Q: The target is the Defence against restriction A N-terminal domain-containing protein from Providencia.

Target sequence: MALVKILASNIFAGAGFQKLEVGTVYDIEDTLAEKFIADGKAEKSSERKGVKLEFEVATPSKSDNSSDLSSELEEANHRIIELEEKVNSLATDLESAVKASGELNNQIASKDEEIAALKAELEEAKAKKAK

Starting nanobody, numbered sequentially like the target: EVQLVESGGGVVQPGRSLRLSCAASGFTISDSNLHWVRQAPGKGLEWIGNIRSSGIINYNPSLKSLVTISRDDSTNTLYLQMNSLRAEDTAIYYCAKDFGLDYYYPYRFVLDYWGKGTLVTVSS

A model of the two together, with the target as the first chain:
């Protein structure tokens, strides 16, 4: 987690459309923070606290004293997070595989064109020898 | 500079279909994840769906039977096909560019570039 101050407007996070406020410091995952900074959308902050993104808050506060239900809810939330990480990893792998398949198909098409050109050259050479 | 320009909105009768376009410039849409979002009058933003750089498409489950997302890489244009339109589909429709989180997750996205929107009014 890293603390960054947002510099750009009109940035919305998640399907809940949390609007990121210019000048507000957010406490966010390192990878996201690095990309914000690299794109010039945020800068590192020396603040001790920052606003959490709603989609990174996977588990509600345990301030509710209903302990048996709270324990079951927390276990379910941990399982949801674990499954979401697996889904995300598999989706990334699938995206890579689809891109690789597309690249191979392009290579096949290119080689087919090359083969056709070589066949045409071969037929031309044959015609010249036959007189 | 990244720009997104929606078009194709207008007044349409209930039950009809409408296709919206989003012309992109300043980037190649096949290298990005793009989203459709709408906002009904007096309401919050509602995610419609996205198309990932790989071509994988995800929809808001509540809208899945009503919409189809596609793109044309040769014209750098994103499309939203809407069918069987109802009065509740009256909204400003936006296309938006994903910030570049490189993994699939329907609600863990960051939208940093937006078009100005195109108004769709469904009225009899």
């Amino acid at each position: 987690m890293a603390l960054v101050k947002i510099l750009a407007s009109n940035i919305f996070a998640g399907a809940g459309f949390q609007k990121l406020e210019v000048g507000t410091v957010y406490d966010i995952e390192d990878t996201l923070a690095e990309k914000f900074i690299a794109d010039g959308k945020a800068e590192k902050s020396s603040e001790r606290k920052g606003v959490k993104l709603e989609f990174e808050v996977a588990t509600p506060s345990k301030s509710d004293n209903s302990s048996d239900l709270s324990s079951e809810l927390e276990e379910a939330n941990h399982r949801i997070i674990e499954l979401e990480e697996k889904v995300n990893s598999l989706a990334t792998d699938l995206e890579s595989a689809v891109k690789a398949s597309g690249e191979l198909n392009n290579q096949i098409a290119s080689k087919d064109e090359e083969i056709a050109a070589l066949k045409a050259e071969l037929e031309e050479a044959k015609a010249k020898k036959a007189k | 500079e990244v720009q997104l320009v929606e078009s194709g909105g207008g007044v349409v009768q209930p039950g009809r279909s409408l296709r919206l376009s989003c012309a992109a410039s300043g980037f190649t849409i096949s290298d990005s994840n793009l989203h459709w979002v709408r906002q009904a009058p007096g309401k919050g933003l509602e995610w419609i769906g996205n198309i990932r750089s790989s071509g994988i498409i995800n929809y808001n489950p509540s809208l899945k039977s009503l919409v189809t997302i596609s793109r044309d890489d040769s014209t750098n244009t994103l499309y939203l096909q809407m069918n069987s339109l109802r009065a509740e589909d009256t909204a400003i429709y936006y296309c938006a560019k994903d910030f570049g989180l490189d993994y699939y997750y329907p609600y863990r996205f960051v939208l940093d570039y937006w078009g100005k929107g195109t108004l769709v009014t469904v009225s009899s």

A: Every structure and binding effect described here is computed rather than measured.

Q: Does Y105S/V110I, in the binder's CDR3 loop, help or hurt?

A: It helps predicted binding, and this candidate becomes the working design. Ser105 gives up the tyrosine's contact with target Glu84. The larger Ile110 keeps target Leu32 and Phe55 and trades Phe36 for Ala13. The binder also shifts, bringing its Leu101 against target Lys35, and neither edit can take sole credit.

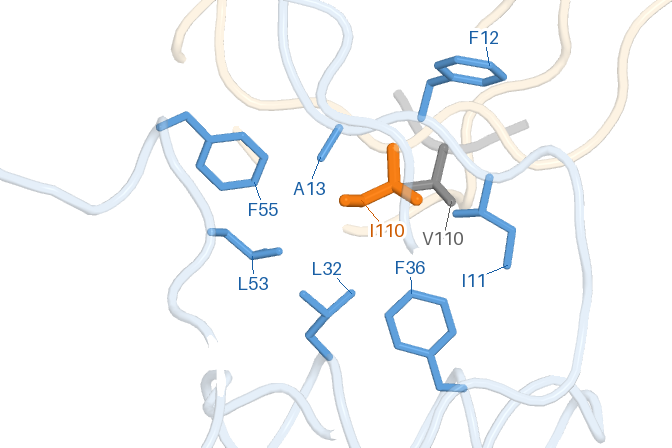
V110I near target Ala13, Leu32, Phe36 and Phe55, with the old side chain gray, the new orange and the target blue. In every panel, a dashed line is a polar contact in that particular model; the text follows the consensus of the predictions, so the two can differ.

Q: Does the S105G candidate bind less well than the working design?

A: No, it is predicted to bind about as well. Neither residue holds a lasting target contact, so the serine hydroxyl seems dispensable. Ser105 stays.

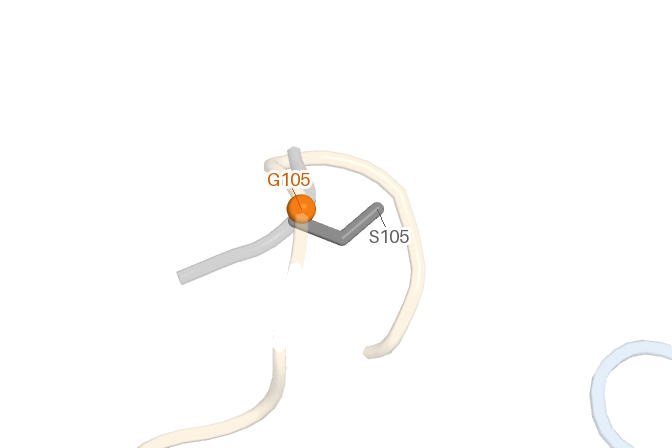
S105G, with no target residue close enough to draw.

Q: What happens to binding with P106R?

A: Predicted binding stays level, so Pro106 remains. Unlike proline, Arg106 makes a backbone hydrogen bond to target Glu84. Binder Ile110 gains target Phe36, while binder Leu101 loses Lys35.

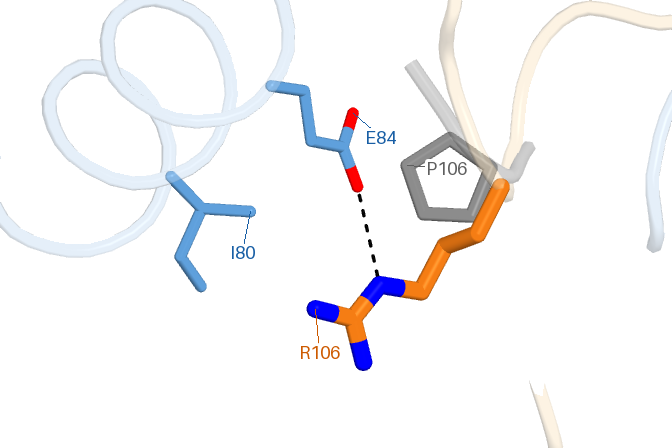
P106R beside target Ile80 and Glu84.

Q: After D112Q, does the binder attach better?

A: No, it is predicted to attach far less well. Asp112 forms a salt bridge with target Lys41, despite the like charge of target Asp39 nearby. With neutral glutamine, the binder has no reliable placement, which suggests the charge matters.

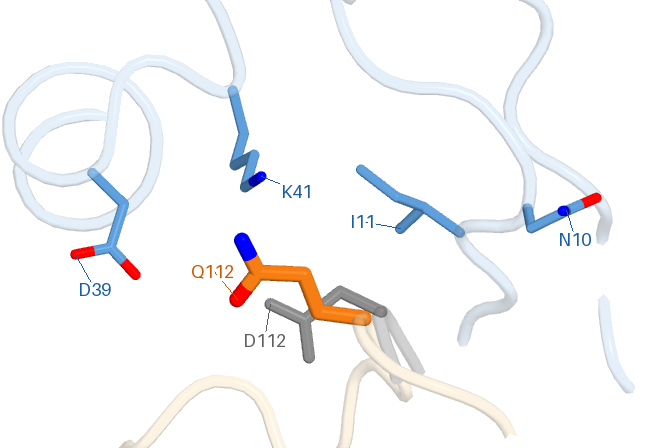
D112Q near target Asp39 and Lys41.

Q: Does F99L/L101H help or hurt?

A: Neither, by prediction, and the pair is set aside. Leu99 keeps target Leu32, Lys35 and Phe36 but loses Asp39. His101 leaves target Lys35 and hydrogen-bonds to Glu29 and Thr31. Binder Asp112 loses its salt bridge, perhaps offsetting those gains.

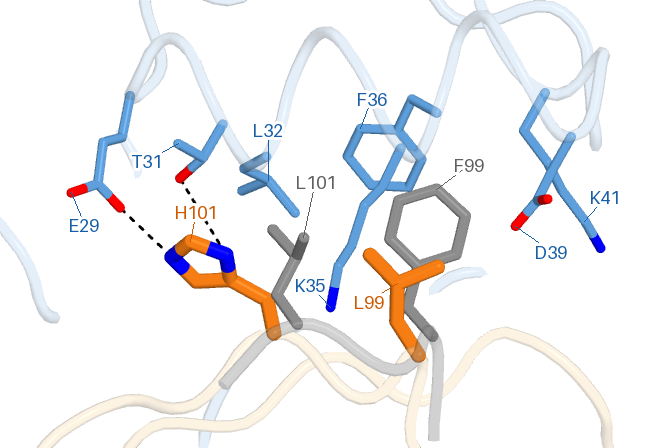
F99L/L101H among target Glu29, Thr31, Leu32, Lys35 and Phe36.

Q: Does the S105E candidate bind less well than the working design?

A: No, it is predicted to bind better, and Glu105 is carried forward. Neither residue touches the target steadily, so direct contacts do not explain this. Binder Tyr107 gains a backbone hydrogen bond with target Ala15, possibly reflecting a better-seated loop.

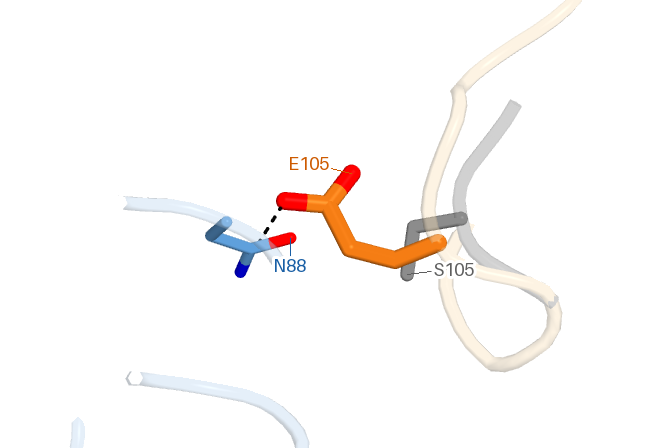
S105E with target Asn88.

Q: What happens when the binder carries F109H?

A: Predicted binding deteriorates sharply. Phe109 lies against target Gly14 and Ala15 and pairs its backbone with Gly14. With histidine, no dependable complex emerges; a smaller, more polar ring may cover these small residues poorly.

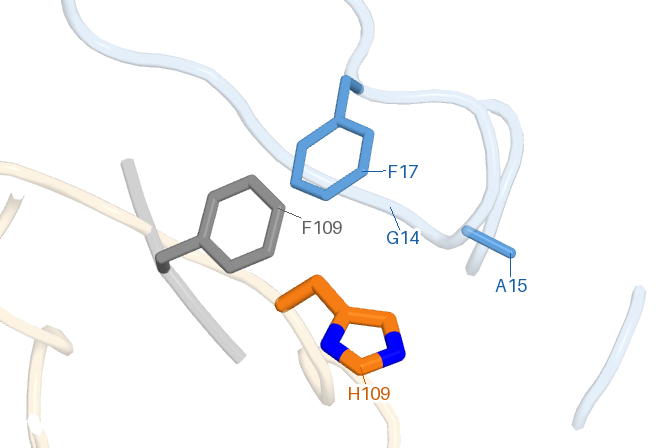
F109H near target Gly14, Ala15 and Phe17.

Q: Does the binder attach better after F99H/R108W?

A: No, modelled attachment is much weaker. His99 still meets target Leu32, Lys35 and Phe36 but loses a backbone hydrogen bond to Lys35. Trp108, like arginine, rests on target Phe55, while binder Tyr107 loses Ala15 and Phe55. Histidine's polarity or tryptophan's bulk could be responsible.

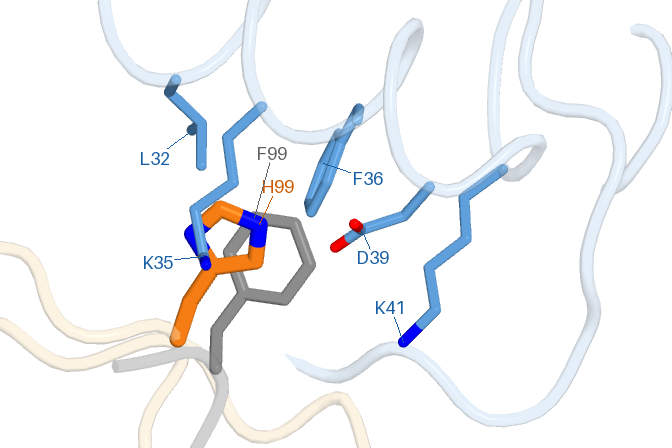
F99H against target Leu32, Lys35 and Phe36.

Q: Does E105S/R108G help or hurt?

A: It hurts predicted binding. Lacking a side chain, Gly108 only grazes target Phe55; the binder shifts, and its Tyr107 leaves that ring too. Position 105 still has no stable contact, but serine undoes an earlier gain, so both edits may contribute.

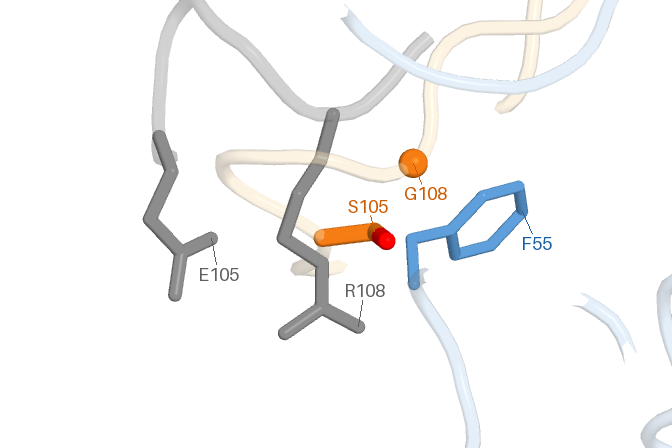
E105S/R108G with target Phe55.

Q: Does the F99I candidate bind less well than the working design?

A: No, its computed binding is better, and Ile99 is adopted. It keeps target Leu32, Lys35 and Phe36, though without the backbone bond to Lys35. Binder Ile110 gains target Phe36, and binder Asp112 adds a backbone hydrogen bond to Lys41. A compact, branched side chain may let its neighbours settle against this helix.

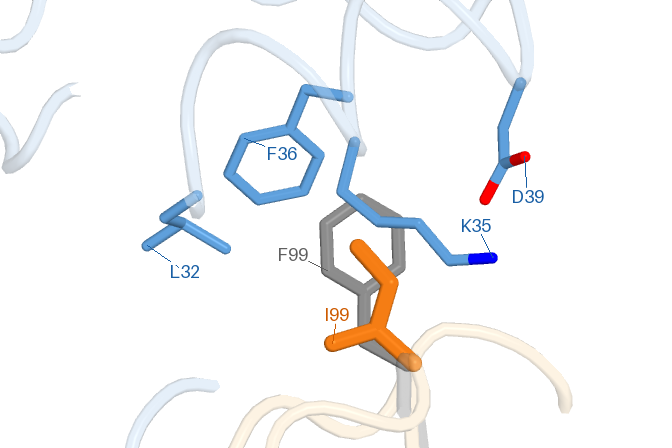
F99I beside target Leu32, Lys35 and Phe36.

Q: What happens to binding with N58H/I110V?

A: It is expected to stay level, and neither edit is kept. Position 58, in CDR2, makes no lasting contact either way. Val110 loses target Ala13 but retains Leu32, Phe36 and Phe55. Binder Asp112 loses its salt bridge, so that bridge alone may not explain D112Q.

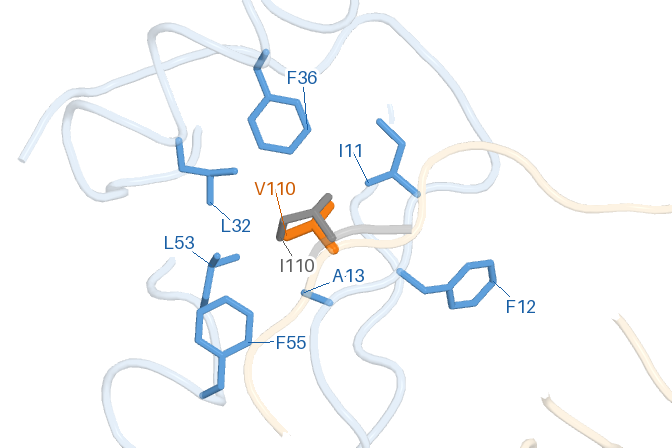
I110V among target Ala13, Leu32, Phe36 and Phe55.

Q: After L101D/Y113F, does the binder attach better?

A: No, less well in the prediction. Asp101 exchanges packing against target Leu32 for a salt bridge with Lys35. Phe113, lacking the hydroxyl, loses the hydrogen bond to target Lys41 and most of that contact. The new charge pair apparently cannot repay these and neighbouring losses.

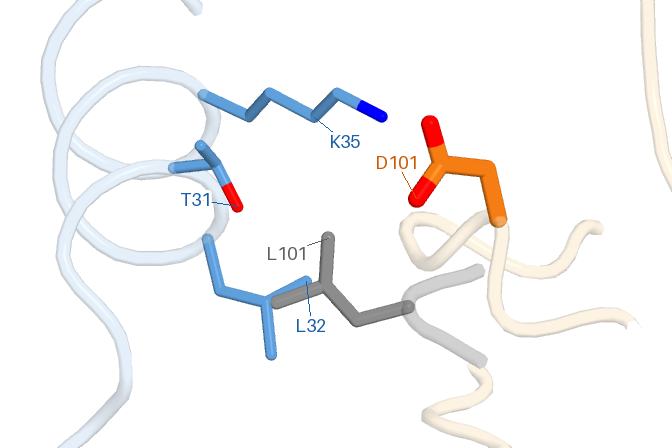
L101D near target Thr31, Leu32 and Lys35.

Q: Does I56V/I110P help or hurt?

A: It hurts predicted binding badly, leaving no trustworthy pose. Binder Ile56 has no steady contact, whereas Ile110 sits among target Ala13, Leu32, Phe36 and Phe55. Proline is the likelier cause, since it reaches less far and constrains the backbone.

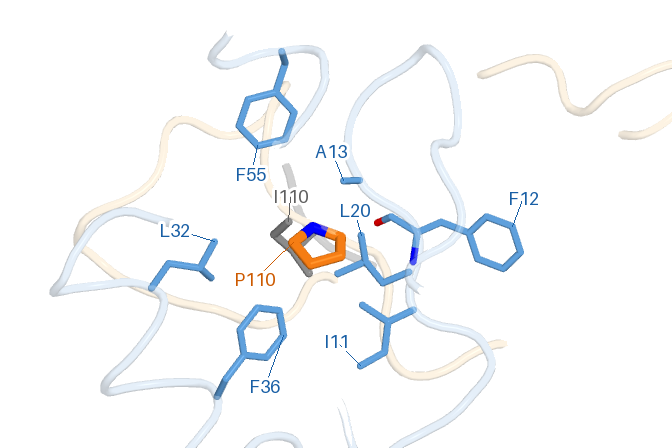
I110P overlaid on the earlier pose, near target Ala13, Leu32, Phe36 and Phe55.

Q: Does the F109L candidate bind less well than the working design?

A: Yes, it is predicted to bind far less well. Leu109 keeps the backbone bond and packing with target Gly14 but loses Ala15. Taken with histidine's result, this suggests a need for a broad, nonpolar ring.

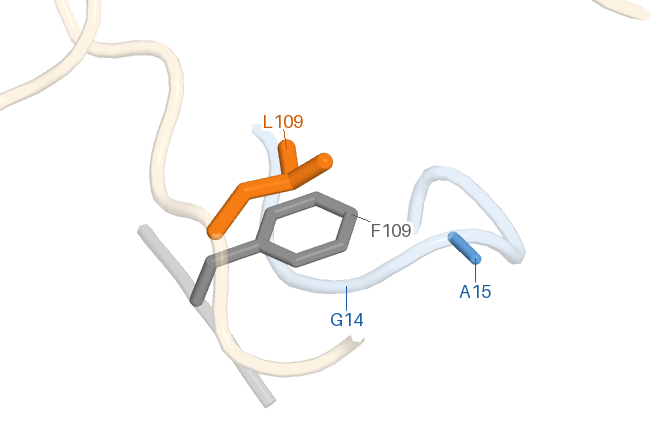
F109L beside target Gly14 and Ala15.

Q: What happens when the binder carries Y104F/L111W?

A: Modelled binding deteriorates greatly. Phe104 loses the tyrosine's hydrogen bond to target Glu84. Trp111 keeps the backbone bond with target Phe12 and adds packing against Phe12, Gly14 and Phe17, but the binder moves and its Phe109 loses Ala15. The extra bulk may displace the loop.

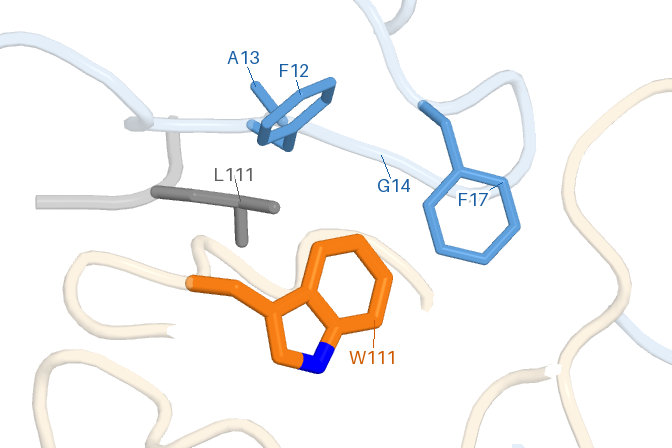
L111W near target Phe12, Gly14 and Phe17.

Q: Does the binder attach better after I56M?

A: No, predicted attachment is about as before. Neither side chain engages the target consistently, and Ile56 stays.

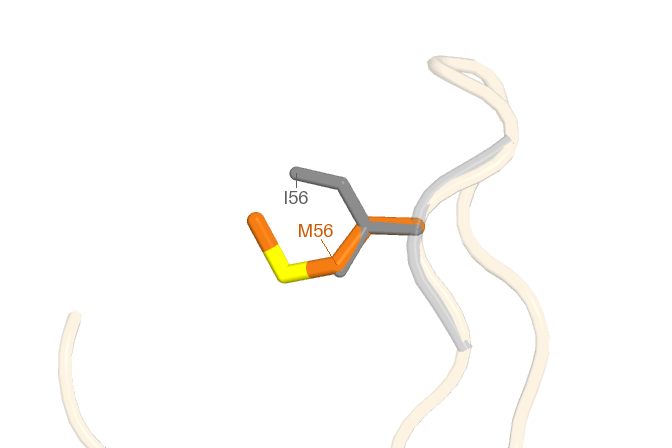
I56M, with no target residue near enough to show.

Q: Does L101I/E105D help or hurt?

A: It helps, by prediction, and both edits join the working design. Ile101 keeps target Leu32 and adds Thr31. Asp105 preserves the negative charge, still without a steady contact, and binder Tyr107 now nestles against target Ala15. Improved packing is plausible, but the edits' shares cannot be separated.

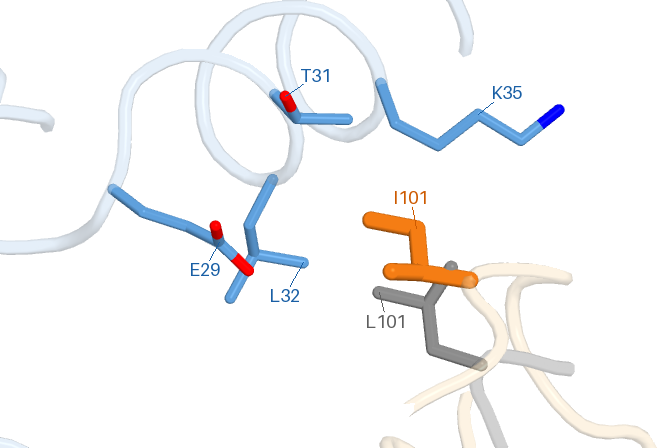
L101I beside target Thr31 and Leu32.

Q: Does the Y107E/R108L candidate bind less well than the working design?

A: Yes, less well in the model. Glu107 preserves the contacts with target Ala15. Leu108 still touches target Phe55 but cannot make arginine's hydrogen bond to its backbone, and binder Tyr103 loses its bond to target Glu29. Those missing bonds may explain the decline.

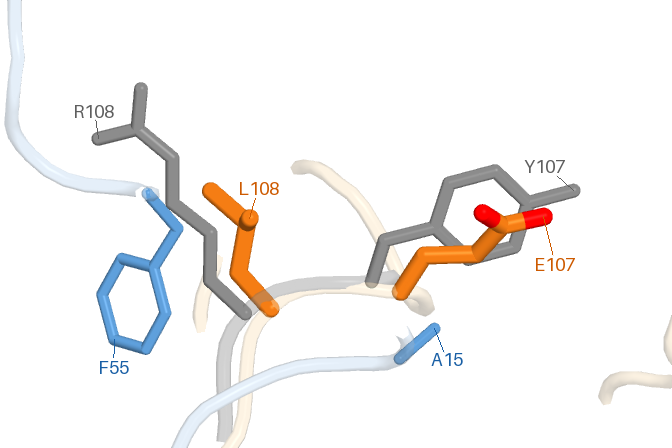
Y107E/R108L near target Ala15 and Phe55.

Q: Which design is best overall?

A: The one carrying F99I/L101I/Y105D/V110I, which has a confidently modelled interface and is predicted to bind far better than the start.

Its sequence: EVQLVESGGGVVQPGRSLRLSCAASGFTISDSNLHWVRQAPGKGLEWIGNIRSSGIINYNPSLKSLVTISRDDSTNTLYLQMNSLRAEDTAIYYCAKDIGIDYYDPYRFILDYWGKGTLVTVSS

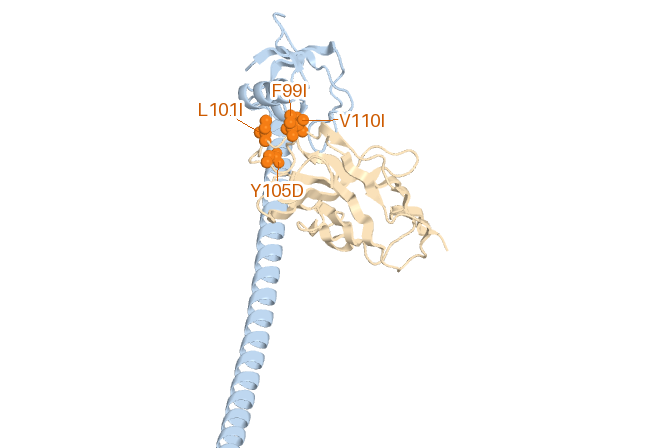
The whole final complex, with the target pale blue, the binder pale orange and changed side chains as orange spheres.

Q: What does this target want from a binder?

A: The predictions favor branched, nonpolar side chains at binder positions 99, 101 and 110, covering the target patch around Leu32, Phe36 and Phe55. Isoleucine suits all three, though only its benefit at 99 is isolated. Along the target loop from Phe12 to Ala15, they favor backbone pairing by binder residues 107, 109 and 111, with phenylalanine at 109. The unedited framework residues Val37, Leu45, Trp47 and Trp114 cover target Phe17.

Around this core, they favor binder Asp112 and Tyr113 facing target Lys41, Arg108 against target Phe55, and an acidic residue at 105 despite its lack of steady contact. They disfavor histidine or leucine at 109 and glutamine at 112. On the less certain evidence of paired edits, they also disfavor proline at 110, tryptophan at 111, histidine at 99, aspartate at 101 and replacing Arg108.